The surface this binder covers is a mostly helical face of a DUF262 domain-containing protein from Gammaproteobacteria, where leucines, isoleucines and aromatic rings lie among charged side chains and neighboring loops.

The target sequence: MESFLSATDNGISAKRMKDKYLILRFLGFYLLRTNQLGNLEYKSDIDEFLAAVMKQINSYDDSKIVELENLFLNAMNNCYKVLGNNAYRFDNPERRRPINMGLFESLSYAFALPRAENINSSKFKQRVDSLKAEMDQSKMFTAIDSSNAVKYRFDKADEIRMELSHA

The starting minibinder, 66 residues long: MIEKLYEIEERMDSSDPEERKKAVDELEELLRKARDSDSEDAFEEWQLAAFILFRYLLRKRLFRKQ

Here is the predicted structure of the unmutated complex.
């Protein structure tokens, strides 16, 4: 029935459902960085990590699922409000670059806050534009699944997230 | 495109397993196209498709069918 989503295909499913892992990757890293995965660590094996995340999500009650849905919706709304149509793209004045998975994961995490009514959009747009320029030069967005690449982008995202929390 | 995405979401809840699979495949194709698109509207389309997929996967817990 749900063969492409079955946890029994977890390693193979990760390779065959690349675009579907967009959501699971966001959830996994969000739960990791917010200390909701217990002792689980990310060790540069995305397939093993996502399999563990799937197992934990399958244990959540409906209340937790609704919480995560609202959180994701808030992150999307905040990213659009502050960053606009190019939120998850590196800048290019001549040609629009495709949506980047690393930017999606890290910036959505940074803006995944309960309330964003007080966000100074101009200030944080400039802050994020500067960060994107730095990230683009870093080589950390070519092979995004290494432990170093994950740590880099989420440490940078935490800086933004902390600044948003003190605004 | 918004009407198509809502139609897809409705079919993702169909009682027919084949219709559900078709709907998910179509959603994934739209996600892929929007991801790579230069269109001014692609971001909003991508966001809506991503949210529909997010809700579907979480609410169905399809990674671990009981």
């Amino acid at each position: 029935m749900e063969s492409f989503l079955s946890a029994t295909d977890n390693g193979i499913s990760a390779k065959r459902m690349k675009d579907k892992y967009l959501i699971l990757r966001f959830l996994g890293f969000y739960l990791l960085r917010t200390n909701q995965l217990g002792n689980l660590e990310y060790k540069s094996d995305i397939d093993e990590f996502l399999a563990a995340v799937m197992k934990q999500i399958n244990s959540y009650d409906d209340s937790k699922i609704v919480e995560l849905e609202n959180l994701f919706l808030n992150a999307m709304n905040n990213c659009y409000k502050v960053l606009g149509n190019n939120a998850y793209r590196f800048d290019n004045p001549e040609r629009r670059r495709p949506i980047n998975m690393g930017l999606f994961e890290s910036l959505s995490y940074a803006f995944a806050l309960p309330r964003a009514e007080n966000i100074n959009s101009s200030k944080f747009k400039q802050r994020v534009d500067s960060l994107k320029a730095e990230m683009d030069q870093s080589k950390m967005f070519t092979a995004i699944d290494s432990s170093n690449a994950v740590k880099y982008r989420f440490d940078k995202a935490d800086e933004i997230r902390m600044e948003l929390s003190h605004a | 495109m918004i009407e198509k995405l809502y139609e897809i979401e409705e079919r993702m809840d169909s009682s027919d397993p084949e219709e559900r699979k078709k709907a998910v495949d179509e959603l994934e194709e739209l996600l892929r196209k929007a991801r790579d698109s230069d269109s001014e509207d692609a971001f909003e389309e991508w966001q809506l498709a991503a949210f529909i997929l997010f809700r579907y996967l979480l609410r169905k817990r399809l990674f671990r069918k009981q």

Every structure and binding outcome here is computed from modelled interfaces, not measured. A script chooses the binder mutations and applies them to the working design, meaning the best one so far.

## Design 1

Q: Binder Asp36 grazes target Pro98, and Phe51, in helix 3, rests on target Phe72 and Leu73. Would Asp36Ser + Phe51Tyr be expected to raise or lower binding?

A: Most likely neither, so the starting design stays. Tyr51 keeps the same partners, suggesting that the added hydroxyl is tolerated.

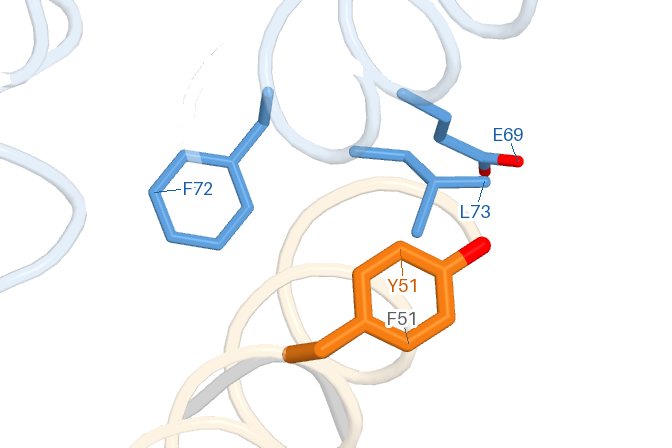
Phe51Tyr, with the old side chain in gray, the new in orange, and target Glu69, Phe72 and Leu73 in blue. The close-ups each come from a single predicted structure, whose polar contacts are dashed; a bond that most other predictions lack is treated as absent in the text.

## Design 2

Q: In helix 3, Arg55 leans on target Glu69 and Leu57 brushes target Lys20. Does Arg55Val + Leu57Gln make the binder bind better?

A: No, predicted binding is worse. The variant cannot be placed reliably on the target, so no contacts explain the drop.

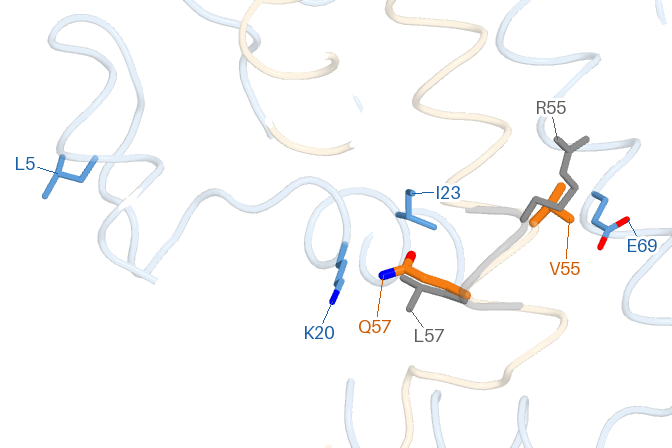
Arg55Val + Leu57Gln with target Leu5, Lys20, Ile23 and Glu69.

## Design 3

Q: Arg35, in helix 2, forms a salt bridge with target Asp19 and a backbone hydrogen bond with target Ile99. Glu44, in helix 3, hydrogen-bonds to target Tyr80. Is Arg35Phe + Glu44Ser an improvement or a regression?

A: A predicted regression. Lost polar contacts may be responsible, but there is no trustworthy model of the complex to check.

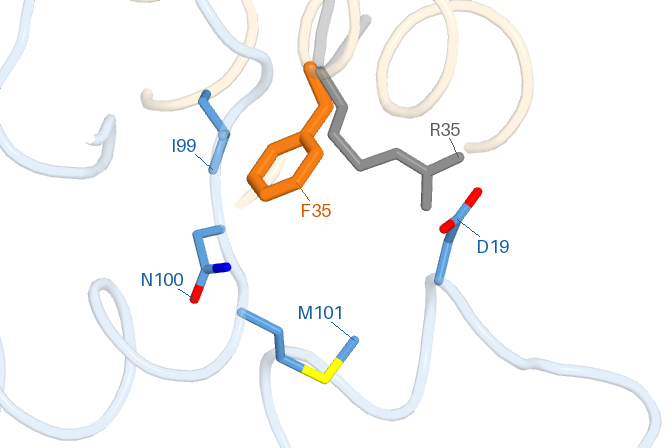
Arg35Phe, overlaid on the earlier pose, with target Asp19, Ile99, Asn100 and Met101.

## Design 4

Q: Glu28, in helix 2, skims target Asp19 and Lys20, while binder Arg55 meets target Glu69. Does Glu28Arg + Arg55His sacrifice binding strength?

A: No, predicted strength is preserved, though neither mutation is kept. Arg28 lies against target Asp19 and His55 against Glu69, while binder Glu44 loses its hydrogen bond. Position 55 apparently does not require arginine.

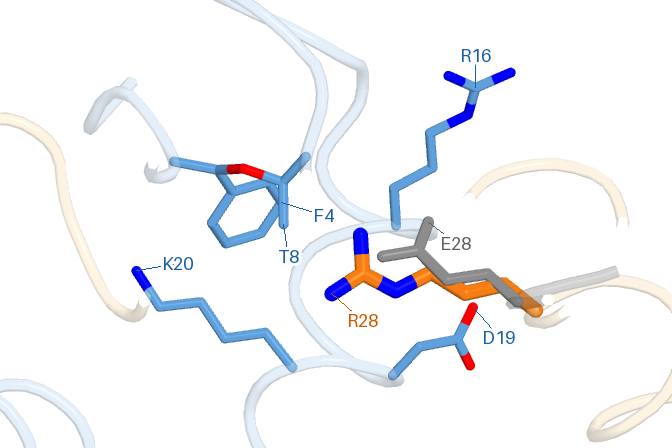
Glu28Arg with target Phe4, Thr8, Arg16, Asp19 and Lys20.

## Design 5

Q: Binder loop residue Glu40 hardly reaches target Asn85 and Arg96, and Ala50, in helix 3, grazes target Leu22, Ile23 and Phe72. Would Glu40Asp + Ala50Gln loosen the grip?

A: No, the predicted grip tightens greatly, and this becomes the working design. Asp40 contacts target Asn85 and forms a salt bridge with Arg96. Gln50 settles on target Ile23, and binder Trp46 gains a hydrogen bond to target Asp19. The shorter acid may place its charge better, and glutamine may fill space alanine leaves empty, but the credit cannot be divided.

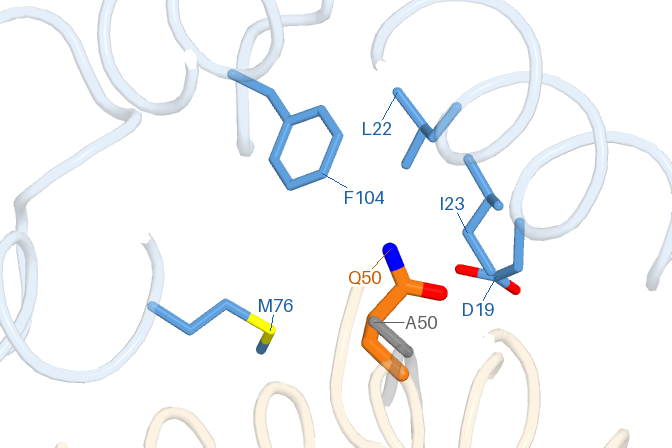
Ala50Gln with target Asp19, Leu22, Ile23, Met76 and Phe104.

## Design 6

Q: Arg32, in helix 2, just reaches target Asp19, and Arg64, in the binder's tail, brushes target Lys20 and Met54. Is binding better with Arg32Glu + Arg64Val?

A: No, it is predicted to be about the same, and the working design stands. Glu32 meets target Lys15 and Val64 meets target Met54. Neither arginine seems essential.

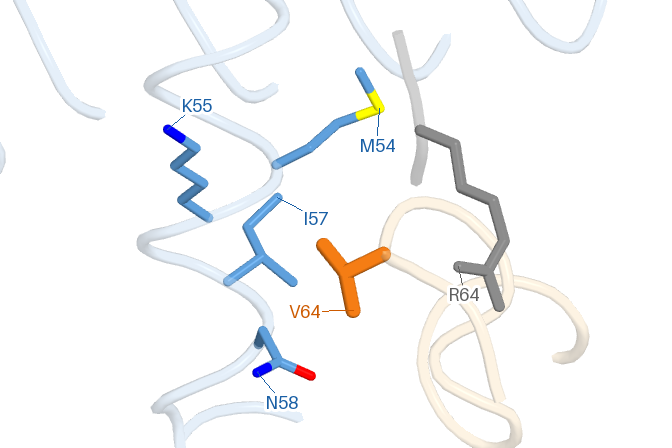
Arg64Val, with the old binder overlaid on the new pose, beside target Met54, Lys55, Ile57 and Asn58.

## Design 7

Q: In helix 3, Gln47 hydrogen-bonds to the backbone of target Met76, and Leu57 now rests on target Lys20. Should Gln47Trp + Leu57Glu raise or lower binding?

A: Lower it sharply, by prediction. No dependable pose emerges. Tryptophan may be too bulky to replace the bonded glutamine, although this variant, like design 2, also puts a polar residue in place of Leu57.

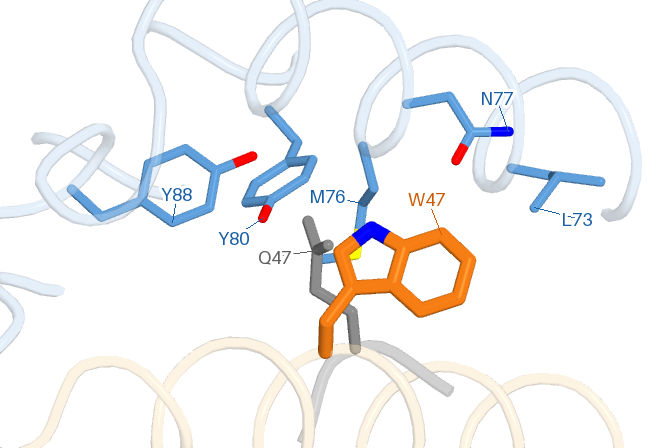
Gln47Trp with target Leu73, Met76, Asn77, Tyr80 and Tyr88.

## Design 8

Q: Binder Glu28 has no stable partner. Phe63, in the tail, nestles among target Ile23, Leu24, Leu27, Met54 and Ile57, with a backbone hydrogen bond to Asn58. Does Glu28Asn + Phe63Tyr improve binding?

A: No, predicted binding is far worse. Asn28 only grazes target Arg16 and Asp19, and Tyr63 makes no lasting contact. Since position 28 accepts arginine, the likelier problem is bringing a hydroxyl into a greasy pocket.

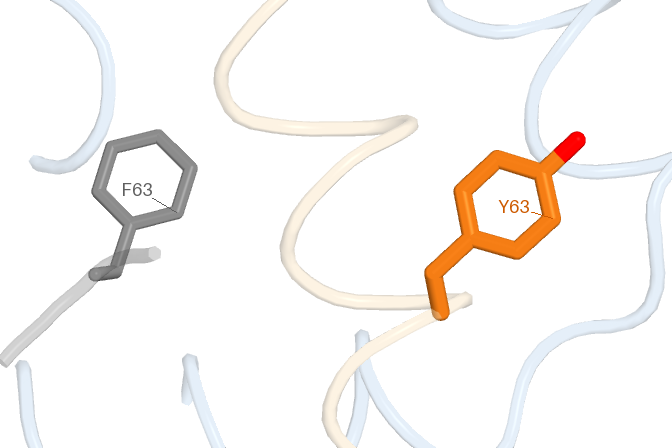
Phe63Tyr, with the old binder overlaid on the new pose and no target residue near enough to draw.

## Design 9

Q: Leu31, in helix 2, touches target Asp19, and Phe43, in helix 3, lies against target Tyr80, Gly84, Asn85 and Tyr88. Is Leu31Gln + Phe43Leu a step forward or back?

A: A large predicted step back. Gln31 disengages, while Leu43 keeps most of the ring's partners. The binder loop's contacts rearrange, costing Asp40 its salt bridge with target Arg96. Either mutation could be responsible.

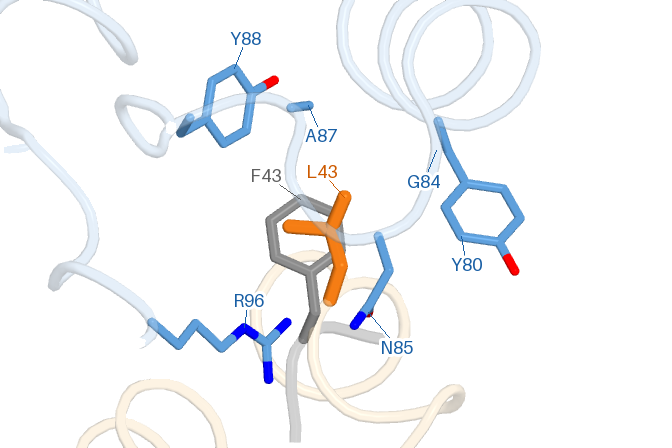
Phe43Leu with target Tyr80, Gly84, Asn85, Ala87, Tyr88 and Arg96.

## Design 10

Q: Binder Arg35 pairs with target Asp19, and binder Gln50 sits on target Ile23. Does Arg35Asp + Gln50His cost binding strength?

A: Yes, computed strength falls. Asp35 forms salt bridges with target Arg16 and Lys18 but sits near the similarly charged Asp19. His50 hydrogen-bonds to that aspartate, while binder Trp46 stops doing so. Repulsion and disturbed bonding there may outweigh the gains.

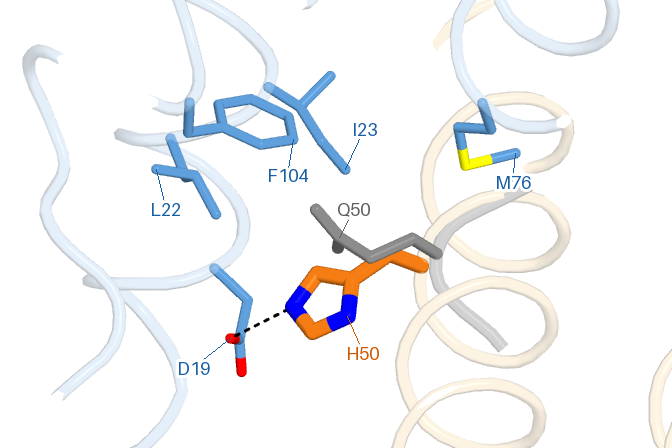
Gln50His with target Asp19, Leu22, Ile23, Met76 and Phe104.

## Design 11

Q: Neither Glu28 in helix 2 nor Leu48 in helix 3 consistently touches the target. Would the Glu28Met + Leu48Gln variant lose grip?

A: No, its modelled grip is about the same, and the working design is unchanged. Met28 lies along target Arg16 and Lys20, while Gln48 stays out of contact. Both positions look peripheral.

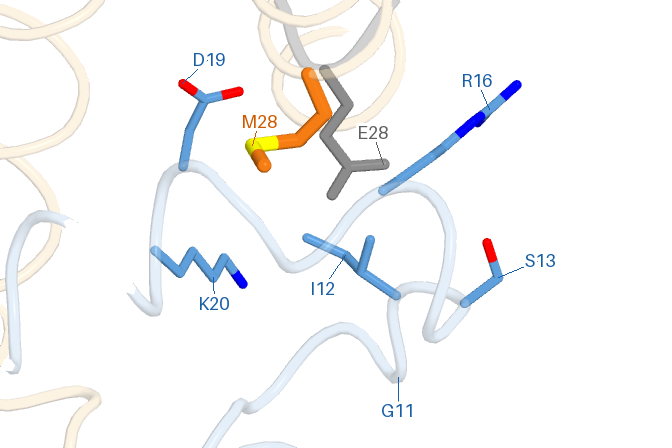
Glu28Met with target Gly11, Ile12, Ser13, Arg16, Asp19 and Lys20.

## Design 12

Q: Binder Asp40 touches target Asn85 and pairs with Arg96, while binder Phe51 covers target Glu69 and Leu73. Does the binder do better with Asp40Ile + Phe51Leu?

A: No, it is predicted to bind worse. Ile40 keeps the same neighbors but cannot form a salt bridge, and Leu51 retains only target Leu73. The missing charge is a plausible cause, though it is not tested alone.

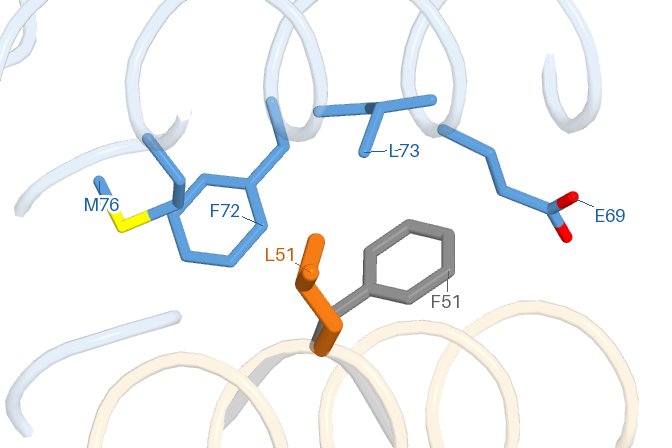
Phe51Leu with target Glu69, Phe72, Leu73 and Met76.

## Design 13

Q: Leu58, in helix 3, contacts target Ile65 and Leu68. Binder loop residue Arg61 touches target Asn58, hydrogen-bonds to the Tyr60 backbone and pairs with Asp62. Would Leu58Phe + Arg61Lys strengthen or weaken binding?

A: The prediction is a large weakening. The binder shifts, Phe58 reaches into the target pocket around Ile23, Leu24 and Leu27, and Lys61 finds no stable partner. The larger ring may force the shift, and lysine may be unable to reproduce arginine's bonding.

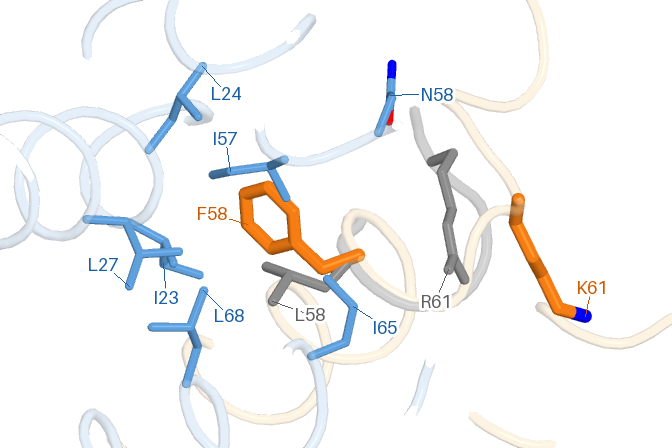
Leu58Phe + Arg61Lys with target Ile23, Leu24, Leu27, Ile57, Asn58, Ile65 and Leu68.

## Design 14

Q: Binder Phe43 rests on target Tyr80, Gly84, Asn85 and Tyr88, while binder Arg64 skims target Lys20 and Met54. Does Phe43Tyr + Arg64Tyr help binding?

A: No, computed binding goes down. Tyr43 keeps only target Tyr80 and Asn85. Tyr64 meets target Met54 and Lys55, and binder Phe63 loses its backbone hydrogen bond. The hydroxyl at 43 may fit poorly, or the tail may be disturbed.

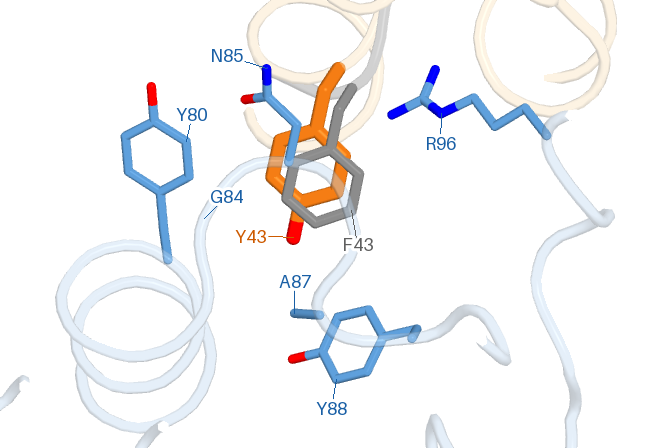
Phe43Tyr with target Tyr80, Gly84, Asn85, Ala87, Tyr88 and Arg96.

## Design 15

Q: Phe54, in helix 3, sits among target Ile23, Phe26, Leu27, Leu68, Glu69 and Phe72, and binder Arg64 still only brushes the surface. Is Phe54Leu + Arg64Gly an improvement or a regression?

A: A predicted improvement, and the new working design. Leu54 gives up target Phe26 and Leu68 but keeps the rest, and Gly64 grazes target Met54. Binder Asp25 and Glu28 gain salt bridges with target Arg16 and Lys20, respectively. A smaller side chain or a more flexible tail may let the binder seat better.

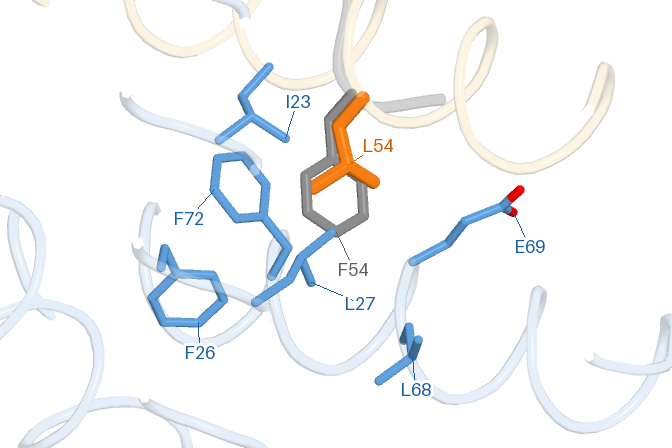
Phe54Leu with target Ile23, Phe26, Leu27, Leu68, Glu69 and Phe72.

## Design 16

Q: Binder Arg35 pairs with target Asp19 but now also presses against the positive Lys18. Binder Phe43 contacts target Tyr80, Asn85 and Tyr88. Does Arg35Glu + Phe43Met sacrifice strength?

A: No, predicted strength improves, and both mutations join the working design. Glu35 forms a salt bridge with target Lys18, makes a backbone hydrogen bond to Arg89 and touches Ile99. Binder Arg32 takes over target Asp19, and Met43 keeps the ring's partners. Turning repulsion into attraction may help, with glutamate's longer reach perhaps avoiding the charge conflict aspartate meets in design 10, but methionine could also contribute.

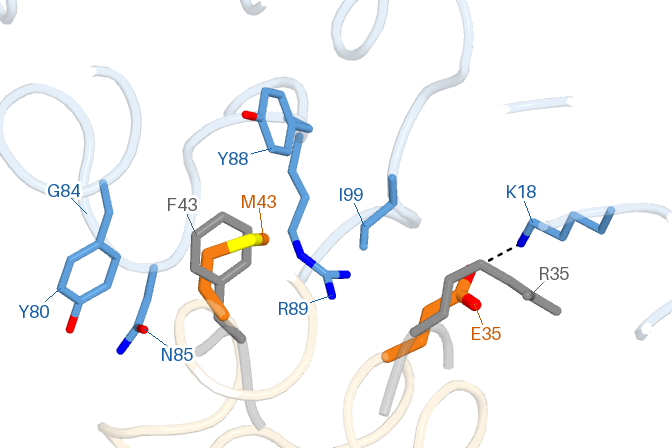
Arg35Glu + Phe43Met with target Lys18, Tyr80, Gly84, Asn85, Tyr88, Arg89 and Ile99.

## Design 17

Q: Binder loop residue Asp38 grazes target Arg96, and binder Phe51 lies across target Glu69, Phe72 and Leu73. Would Asp38Pro + Phe51Gly loosen the grip?

A: No, the expected grip is about the same, and neither mutation is kept. Pro38 still grazes target Arg96, and Gly51 scarcely reaches target Phe72. The ring seems dispensable, though new backbone hydrogen bonds from binder Ser39 and Met43 to target Asn85 may compensate.

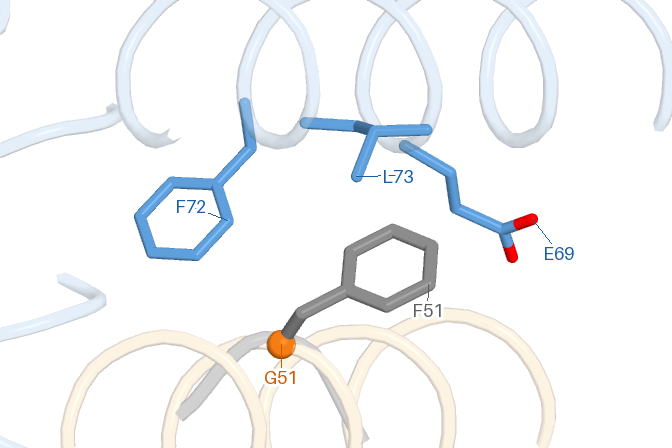
Phe51Gly with target Glu69, Phe72 and Leu73.

## What this target wants

Design 16 is the best overall, with far better predicted binding than the start. It carries Arg35Glu + Glu40Asp + Phe43Met + Ala50Gln + Phe54Leu + Arg64Gly.

Its sequence: MIEKLYEIEERMDSSDPEERKKAVDELEELLRKAEDSDSDDAMEEWQLAQFILLRYLLRKRLFGKQ

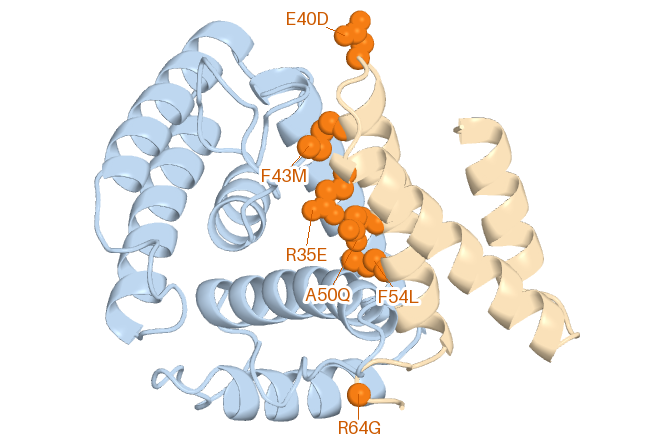
The final complex, with the target in pale blue, the binder in pale orange and side chains that differ from the start as orange spheres.

Because mutations come in pairs, preferences at single positions are inferences. The predictions favor a hydrophobic core along helix 3 and the tail: Trp46 against target Leu22, Tyr88, Ile99 and Phe104, leucines at 54 and 58, and Phe63 in the target pocket around Leu24 and Leu27. Methionine suits binder position 43, and glutamines at 47 and 50 combine packing with hydrogen bonds to target Met76 and Asp19.

Around that core, they favor matched charges: Glu35 for target Lys18, Asp40 near target Asn85 and Arg96, and Arg61 for target Asp62. Binder positions 28, 48, 51 and 64 look more forgiving. The changes to avoid, each seen only in variants predicted to bind worse, are tyrosine at 43 or 63, large rings at 47 or 58, polar replacements for Leu31 or Leu57, and loss of the acid at 40 or the arginine at 61.